An exposed phenylalanine sits on a strand of the target, a PilZ domain-containing protein from Pseudoalteromonas, in a site made of strands and adjoining loops. The binder is a nanobody of 120 residues. All structures and binding effects described here come from computation, and none has been measured.

The target sequence is MANIEDRRAFLRLDMEKELITVSWFDTNERQFIRDVMCIDVSKGGFKISIEREIAVNTEVKVQFKSHLKQSKIYVAKVLRAIKQDHGWYDIGLEFIK

The starting nanobody is QVQLQESGGGLVQAGGSLRLSCAASGSTSNIYTVGWYRQAPGKQRELVAAIFRDGSTKYANSVKGRFTISRDNAANTVYLQMNSLKPEDTAVYYCNVWIVHGGRPAEQYWGQGTQVTVSS

Folding the sequences together gives this model.
């Protein structure tokens, strides 16, 4: 029987297919904020597609349902960034607690 | 629409302190980040400190341990407490706000700046 707790925080994103808000600072300390679709979910992590590279090891703040004032901000770290043929990047992220 | 009013700048001797204020008015309910940036003549604008909606903070390495960002939500005001000031802290300090709506592009607002001058 699958562990219901393992499915609460992270797998529910894939099933809800909602936009998520990601925020980070680049190497020049400029802040970026984007709304993106989660395109893959794994235990402890997820993948997004975005028009700009985010450097590996960058700390990214992640928010679900960002239109709600009290929605929680989670923190993730970039594990990989892979440029796609059309010029966008697949960014792999791991949640940190 | 968000309007930002900075205050608290001025002339101070090295080793002294100043407290900057950034008062936000208008449609402030969706503020995600309030930040302080600074720009010295001939240099690029750089982050000093930021505070997020959840209270978490980020500081530039050059100010860690000397500057503290804080907020008073009842007053819609964010403060930058600057201690142990050095001549290299001389700059125009700008308040910056990010508004996040969800499903629409995030919006960014800047104040007009307040001058901080630290004499040796």
């Amino acid at each position: 029987m699958a562990n219901i707790e393992d499915r609460r925080a992270f797998l529910r994103l894939d099933m809800e297919k909602e936009l998520i808000t990601v925020s980070w600072f680049d190497t020049n300390e400029r802040q970026f904020i984007r709304d993106v679709m989660c395109i893959d979910v794994s235990k402890g992590g997820f993948k997004i597609s975005i028009e700009r590279e985010i450097a590996v090891n960058t700390e990214v703040k992640v928010q679900f349902k960002s239109h709600l004032k009290q929605s929680k901000i989670y923190v993730a770290k970039v594990l990989r960034a892979i440029k796609q043929d059309h010029g966008w990047y697949d960014i792999g992220l791991e949640f940190i607690k | 629409q968000v309007q930002l009013q900075e205050s608290g700048g001025g002339l101070v001797q090295a080793g002294g302190s100043l407290r900057l204020s950034c008062a936000a008015s208008g449609s402030t309910s969706n503020i995600y980040t309030v930040g302080w940036y600074r720009q010295a003549p001939g240099k690029q604008r750089e982050l000093v400190a930021a505070i997020f909606r959840d209270g978490s903070t980020k500081y530039a390495n050059s100010v860690k341990g000397r500057f503290t960002i804080s907020r008073d939500n009842a007053a819609n005001t964010v403060y930058l407490q600057m201690n142990s000031l050095k001549p290299e802290d001389t700059a125009v300090y700008y308040c910056n706000v990010w508004i996040v709506h969800g499903g629409r592009p995030a919006e960014q607002y800047w104040g007009q700046g307040t001058q901080v001058t630290v004499s040796s």

Numbering runs sequentially along each chain and follows no antibody scheme. That phenylalanine, the target's Phe25, is covered by the nanobody's Leu47, Phe52 and Lys58, while the target's Ile33 meets Tyr32, Trp98, Val100 and Ala106. Each mutant is built on the incumbent, the best design so far, and compared with it. Every change is in the nanobody.

The first mutant has glutamine in place of Arg53 in CDR2 and arginine in place of His101 in CDR3. Arg53 hydrogen-bonds to the target's Gln63, Ser71 and Lys69 backbone, while His101 grazes its Ser66 and His67. Predicted affinity is higher, and this becomes the incumbent. Gln53 keeps a bond to the target's Ser71 backbone and rests on Ile73, and Arg101 pairs backbone to backbone with its His67. That pairing may steady CDR3, though the credit cannot be divided.

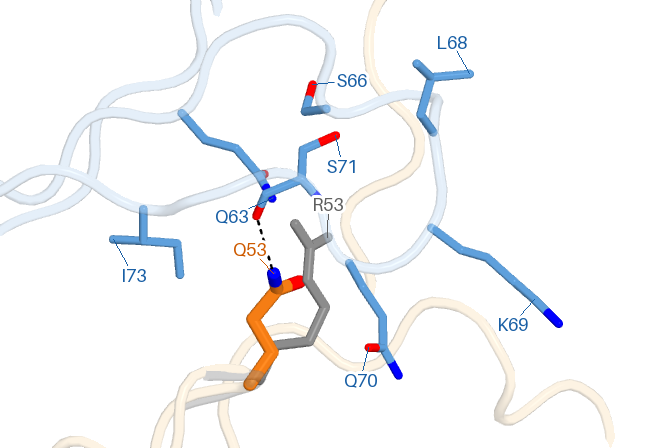
Glutamine in place of Arg53 near the target's Gln63, Ser71 and Ile73, with the old side chain gray, the new one orange and target residues blue. Each close-up shows one of several predicted models, with close polar atoms joined by dashes; some don't hold up in repeat predictions, and the text doesn't count them.

Next come arginine in place of Gln53 and aspartate in place of Arg101, residues that hold the target's Ser71 and His67 backbones respectively. The pair is predicted to diminish binding. Arg53 now bonds to the target's Ser66 backbone and lies against Lys69, whereas Asp101 only brushes His67. Losing the backbone pairing is a plausible cost.

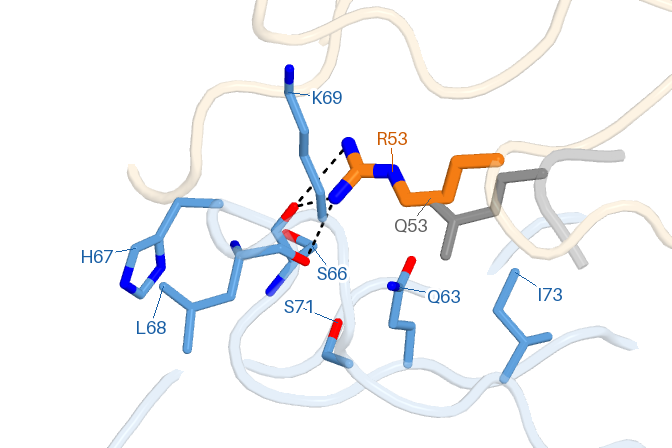
Arginine in place of Gln53, with the target's Ser66, Lys69 and Ser71.

Alanine in place of Thr33 is then combined with phenylalanine in place of Pro105. Thr33, in CDR1, packs and hydrogen-bonds against the target's Gln31; Pro105, in CDR3, has no lasting contact. This mutant is far inferior by the score. No reliable pose emerges, so either the missing hydroxyl or an altered loop could be responsible.

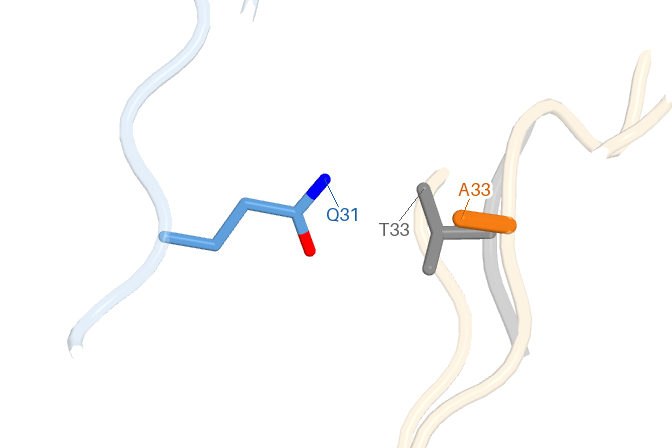
Alanine in place of Thr33, laid onto the earlier design's pose beside the target's Gln31.

Another mutant pairs alanine in place of Thr33, the partner of the target's Gln31, with aspartate in place of Phe52, which lies on the target's Phe25 and Lys61. Predicted affinity is lower. Asp52 forms a salt bridge with Lys61, but Ala33 hardly reaches Gln31. The nanobody's Tyr32 shifts from the target's Ser23 and Ile73 to Thr21 and Gln63, and Gln53 loses its backbone bond. An exposed ion pair probably cannot repay the lost packing and hydrogen bonding.

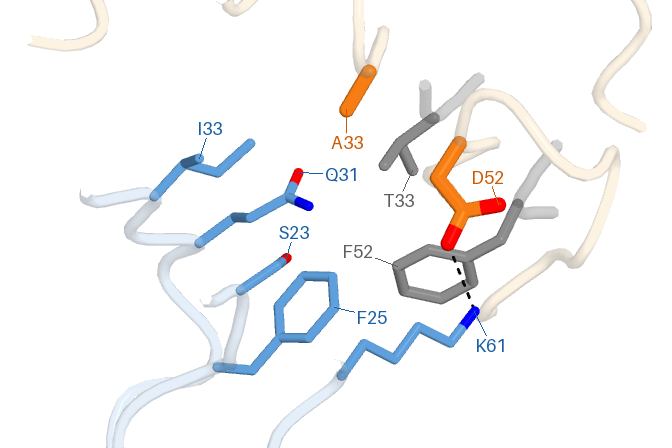
Aspartate in place of Phe52 and alanine in place of Thr33, with the target's Phe25, Gln31 and Lys61.

Leucine in place of Tyr32 removes a CDR1 ring that spans the target's Ser23, Ile33 and Ile73, and it comes with phenylalanine in place of the noncontacting Pro105. Together they are predicted to diminish binding sharply. The complex has no dependable pose. Leucine may cover this patch less well than a flat ring, but the proline change confounds that reading.

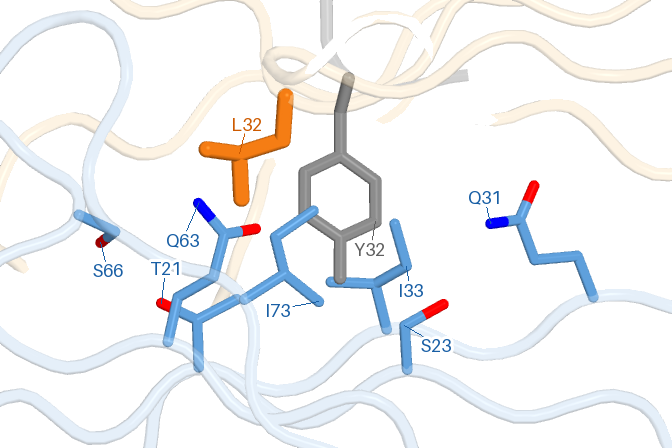
Leucine in place of Tyr32, among the target's Ser23, Ile33 and Ile73.

The same ring is exchanged again with aspartate in place of Tyr32, alongside glutamate in place of Gly102, a CDR3 residue that skims the target's Asp35, Ser66 and His67. Predicted affinity is much lower, and the binding mode is unresolved. A carboxylate between isoleucines would be costly to desolvate, and Glu102 might be repelled by the target's Asp35.

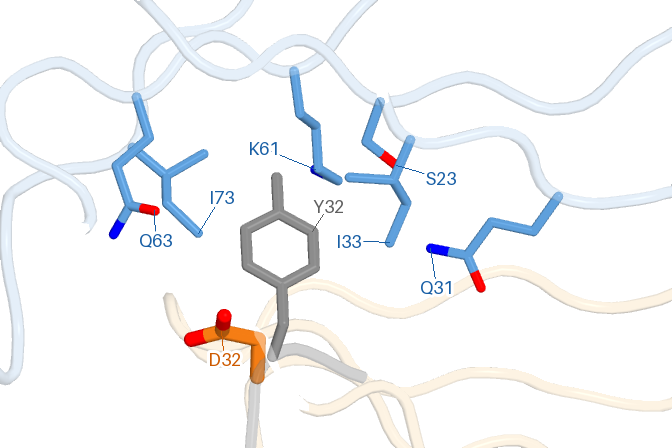
Aspartate in place of Tyr32, superposed on the earlier pose near the target's Ser23, Ile33 and Ile73.

Now phenylalanine in place of Asp54, a CDR2 residue resting on the target's Ile73, accompanies arginine in place of the lightly touching Gly102. By the score, the result is greatly inferior. It cannot be placed on the target with confidence. Since both charges at 102 appear in poor mutants, the loop may need glycine's flexibility, although neither is tested alone.

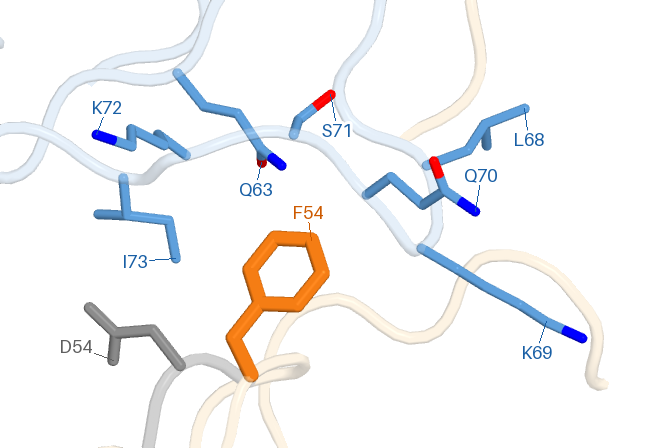
Phenylalanine in place of Asp54, near the target's Ser71, Lys72 and Ile73.

The next mutant carries phenylalanine in place of Tyr32 and arginine in place of Gln53. Both old residues touch the target's Ile73, the tyrosine also covering Ser23 and Ile33 and the glutamine bonding to the Ser71 backbone. These changes are predicted to boost binding, and both enter the incumbent. Phe32 retains the tyrosine's packing, suggesting the hydroxyl is dispensable. Arg53 bonds to the target's Gln63 and Ser66 backbone while lying along Lys69 and Ile73. A more hydrophobic ring and a longer reach could each contribute.

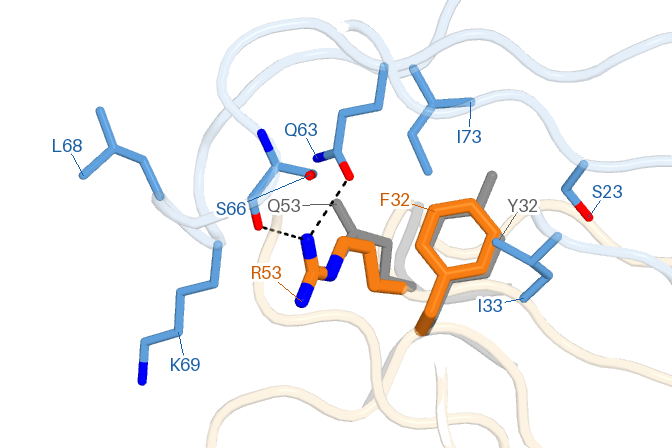
Phenylalanine in place of Tyr32 and arginine in place of Gln53, with the target's Ser23, Ile33, Gln63, Ser66 and Ile73.

Aspartate in place of Phe52 returns, this time with leucine in place of Arg53. The old residues supply the packing on the target's Phe25 and Lys61 and the bonds to its Gln63 and Ser66. The mutant is inferior by the score. Asp52 and the neighboring Asp54 both form salt bridges to Lys61, while Leu53 keeps only Ile73. Again, charge pairing seems a poor trade for an aromatic contact and hydrogen bonds.

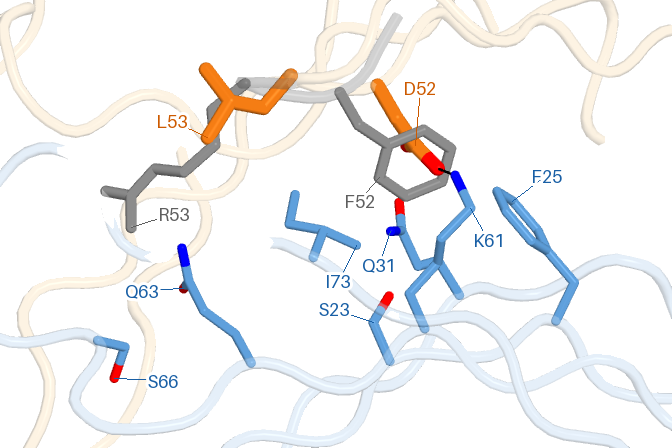
Leucine in place of Arg53 and aspartate in place of Phe52, with the target's Phe25, Lys61, Gln63 and Ile73.

Glutamate in place of Thr33 and tryptophan in place of Asp54 enlarge the residues that meet the target's Gln31 and Ile73, respectively. Predicted affinity falls steeply. With no trustworthy pose, crowding at either position is only a conjecture.

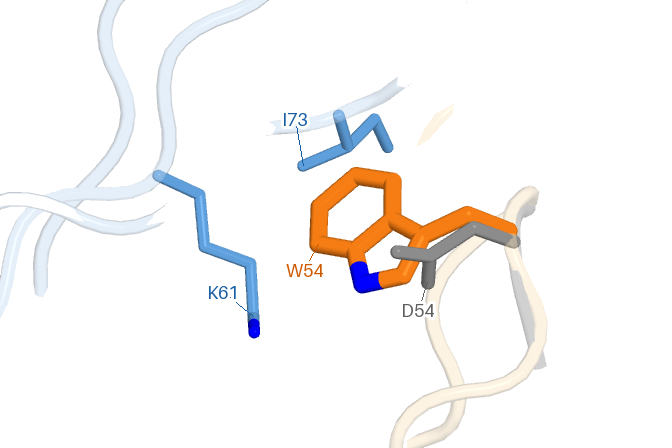
Tryptophan in place of Asp54, set on the earlier pose near the target's Lys61 and Ile73.

With asparagine in place of Phe52 and lysine in place of Arg53, the changes again fall on the ring over the target's Phe25 and the side chain bonded to its Gln63 and Ser66. They are predicted to diminish binding greatly, and no settled complex results. Asparagine offers little nonpolar surface, and lysine, despite its charge, may not reproduce the hydrogen bonds of a guanidinium.

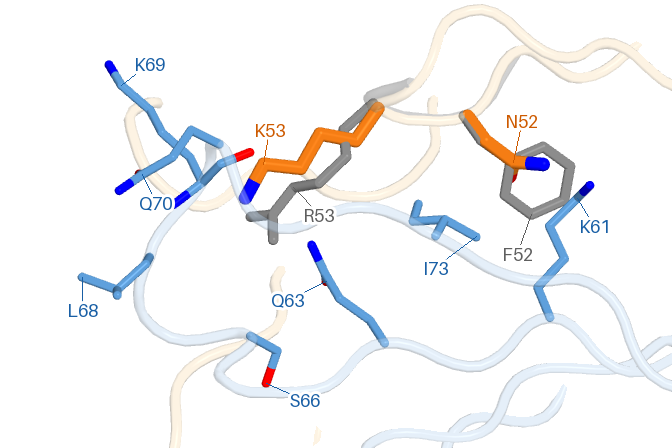
Lysine in place of Arg53 and asparagine in place of Phe52, overlaid on the earlier pose with the target's Lys61, Gln63 and Ser66.

Phenylalanine in place of Pro105, which has no steady partner on the target, is now tested alone. Predicted affinity is far lower, and the pose becomes uncertain. Contacts do not explain this; the proline may hold CDR3 in shape. This change could therefore account for the earlier losses in which it took part, leaving Ala33 and Leu32 unjudged by those mutants.

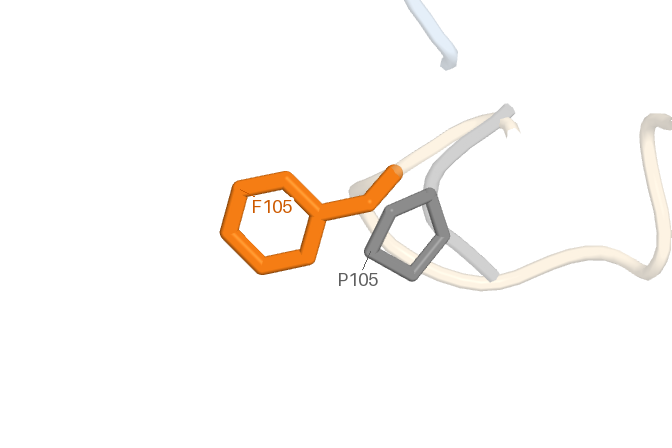
Phenylalanine in place of Pro105, with no target residue close enough to draw.

Tyrosine in place of Ala50 puts a ring where a CDR2 methyl group just reaches the target's Phe25. The score rates it far inferior. No convincing pose is found, perhaps because the nanobody's Leu47, Phe52 and Lys58 already occupy the space around Phe25.

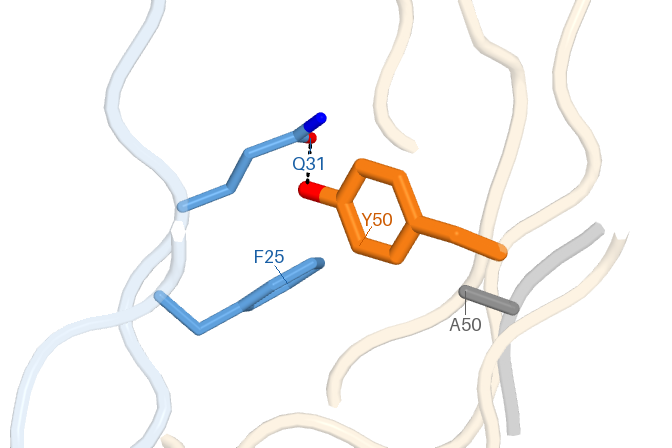
Tyrosine in place of Ala50, beside the target's Phe25 and Gln31.

Valine in place of Asp54 makes a neighbor of the target's Ile73 nonpolar. This is predicted to diminish binding severely. Val54 packs against both Ile73 and Lys61, but other residues move. Phe32 leaves the target's Ile33 for Lys61, and Arg53 trades its Gln63 and Lys69 contacts for Gln70 and the Ser71 backbone. Aspartate may shape the CDR2 turn or complement the nearby Lys61, which would also fit the results with phenylalanine and tryptophan here.

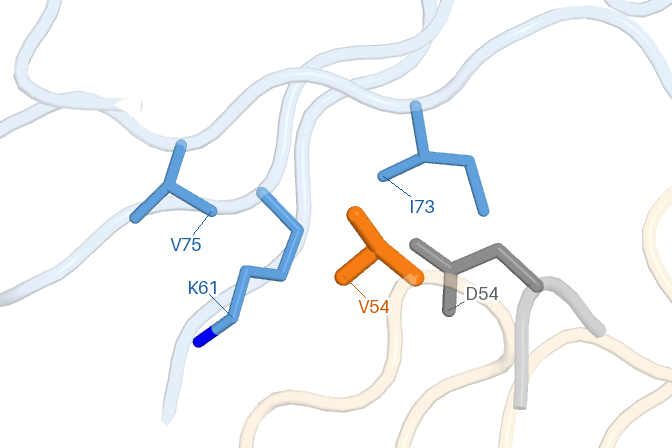
Valine in place of Asp54, with the target's Lys61, Ile73 and Val75.

Glutamate in place of Gln108 adds a charge at a CDR3 position with no persistent target contact. Predicted affinity is higher, making this the incumbent. Glu108 forms a salt bridge with the target's Arg30. Elsewhere, the backbone of the nanobody's Ser29 gains a bond to the target's Lys69, and Trp98 loses its bond to Gln31 while still packing there. The likely advantage is an ion pair that costs no existing packing.

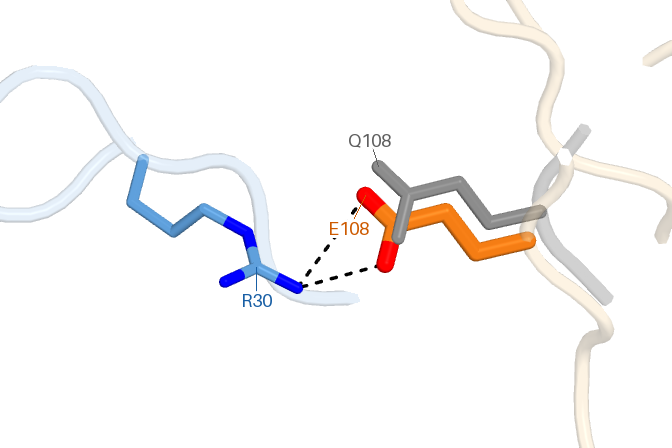
Glutamate in place of Gln108, beside the target's Arg30.

On this background come aspartate in place of Phe52, the ring on the target's Phe25 and Lys61, and phenylalanine in place of the noncontacting Pro105. The combination is much inferior by the score. Asp52 bonds to the target's Gln31 and pairs with Lys61, Phe105 grazes Asp35, and the nanobody's Tyr37 reaches the Gln31 backbone. However, Ser29 loses its bond, and Phe32 slides from the target's Ser23 and Ile73 to Thr21 and Gln63. The new polar contacts apparently cannot offset the displaced packing and the loss of proline.

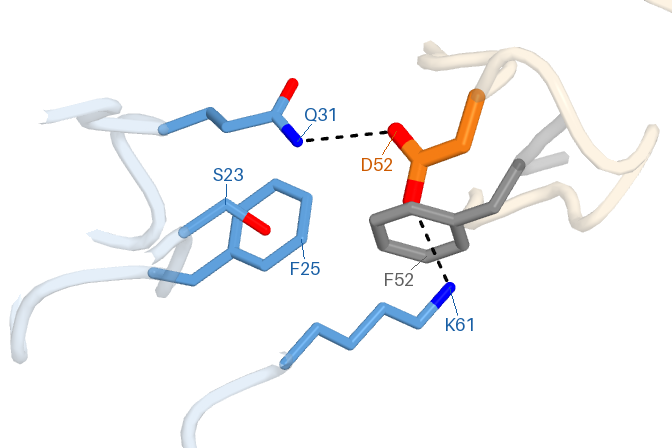
Aspartate in place of Phe52, with the target's Phe25, Gln31 and Lys61.

The best design is thus the incumbent with phenylalanine in place of Tyr32, arginine in place of His101 and glutamate in place of Gln108, position 53 having returned to arginine. Its modelled interface is confident, and its predicted affinity is far higher than the starting design's.

Its sequence is QVQLQESGGGLVQAGGSLRLSCAASGSTSNIFTVGWYRQAPGKQRELVAAIFRDGSTKYANSVKGRFTISRDNAANTVYLQMNSLKPEDTAVYYCNVWIVRGGRPAEEYWGQGTQVTVSS

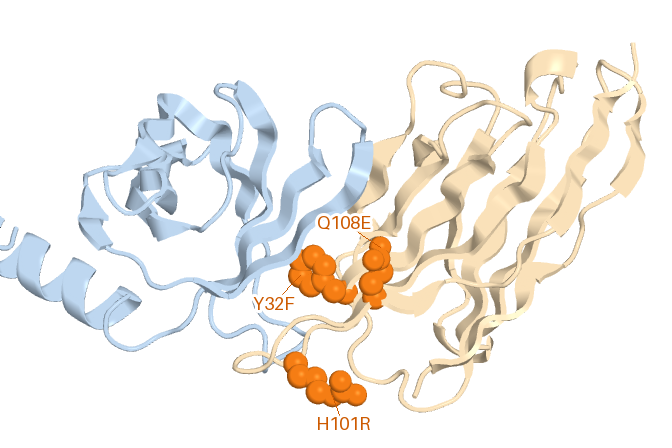
The whole final complex, with the target pale blue, the nanobody pale orange and side chains that differ from the start as orange spheres.

Against this target, the predictions favor aromatic rings at nanobody position 32, over the target's Ser23, Ile33 and Ile73, and at 52, over its Phe25 and Lys61. Leu47 and Lys58 complete the cover of Phe25, and Trp98, Val100 and Ala106 that of Ile33. Around this packing they favor well-matched polar groups: threonine at 33 for the target's Gln31, arginine at 53 for its Gln63 and Ser66 backbone, lysine at 58 for its Glu29 and glutamate at 108 for its Arg30. Arg101 is carried along, but has no firm contact in the final model and no isolated evidence of benefit.

The predictions also favor keeping Ala50 small and preserving Asp54, Pro105 and, less certainly, Gly102, although these touch the target little or not at all. They argue against adding hydrophobic bulk at such positions, and against giving up an aromatic contact to gain a salt bridge.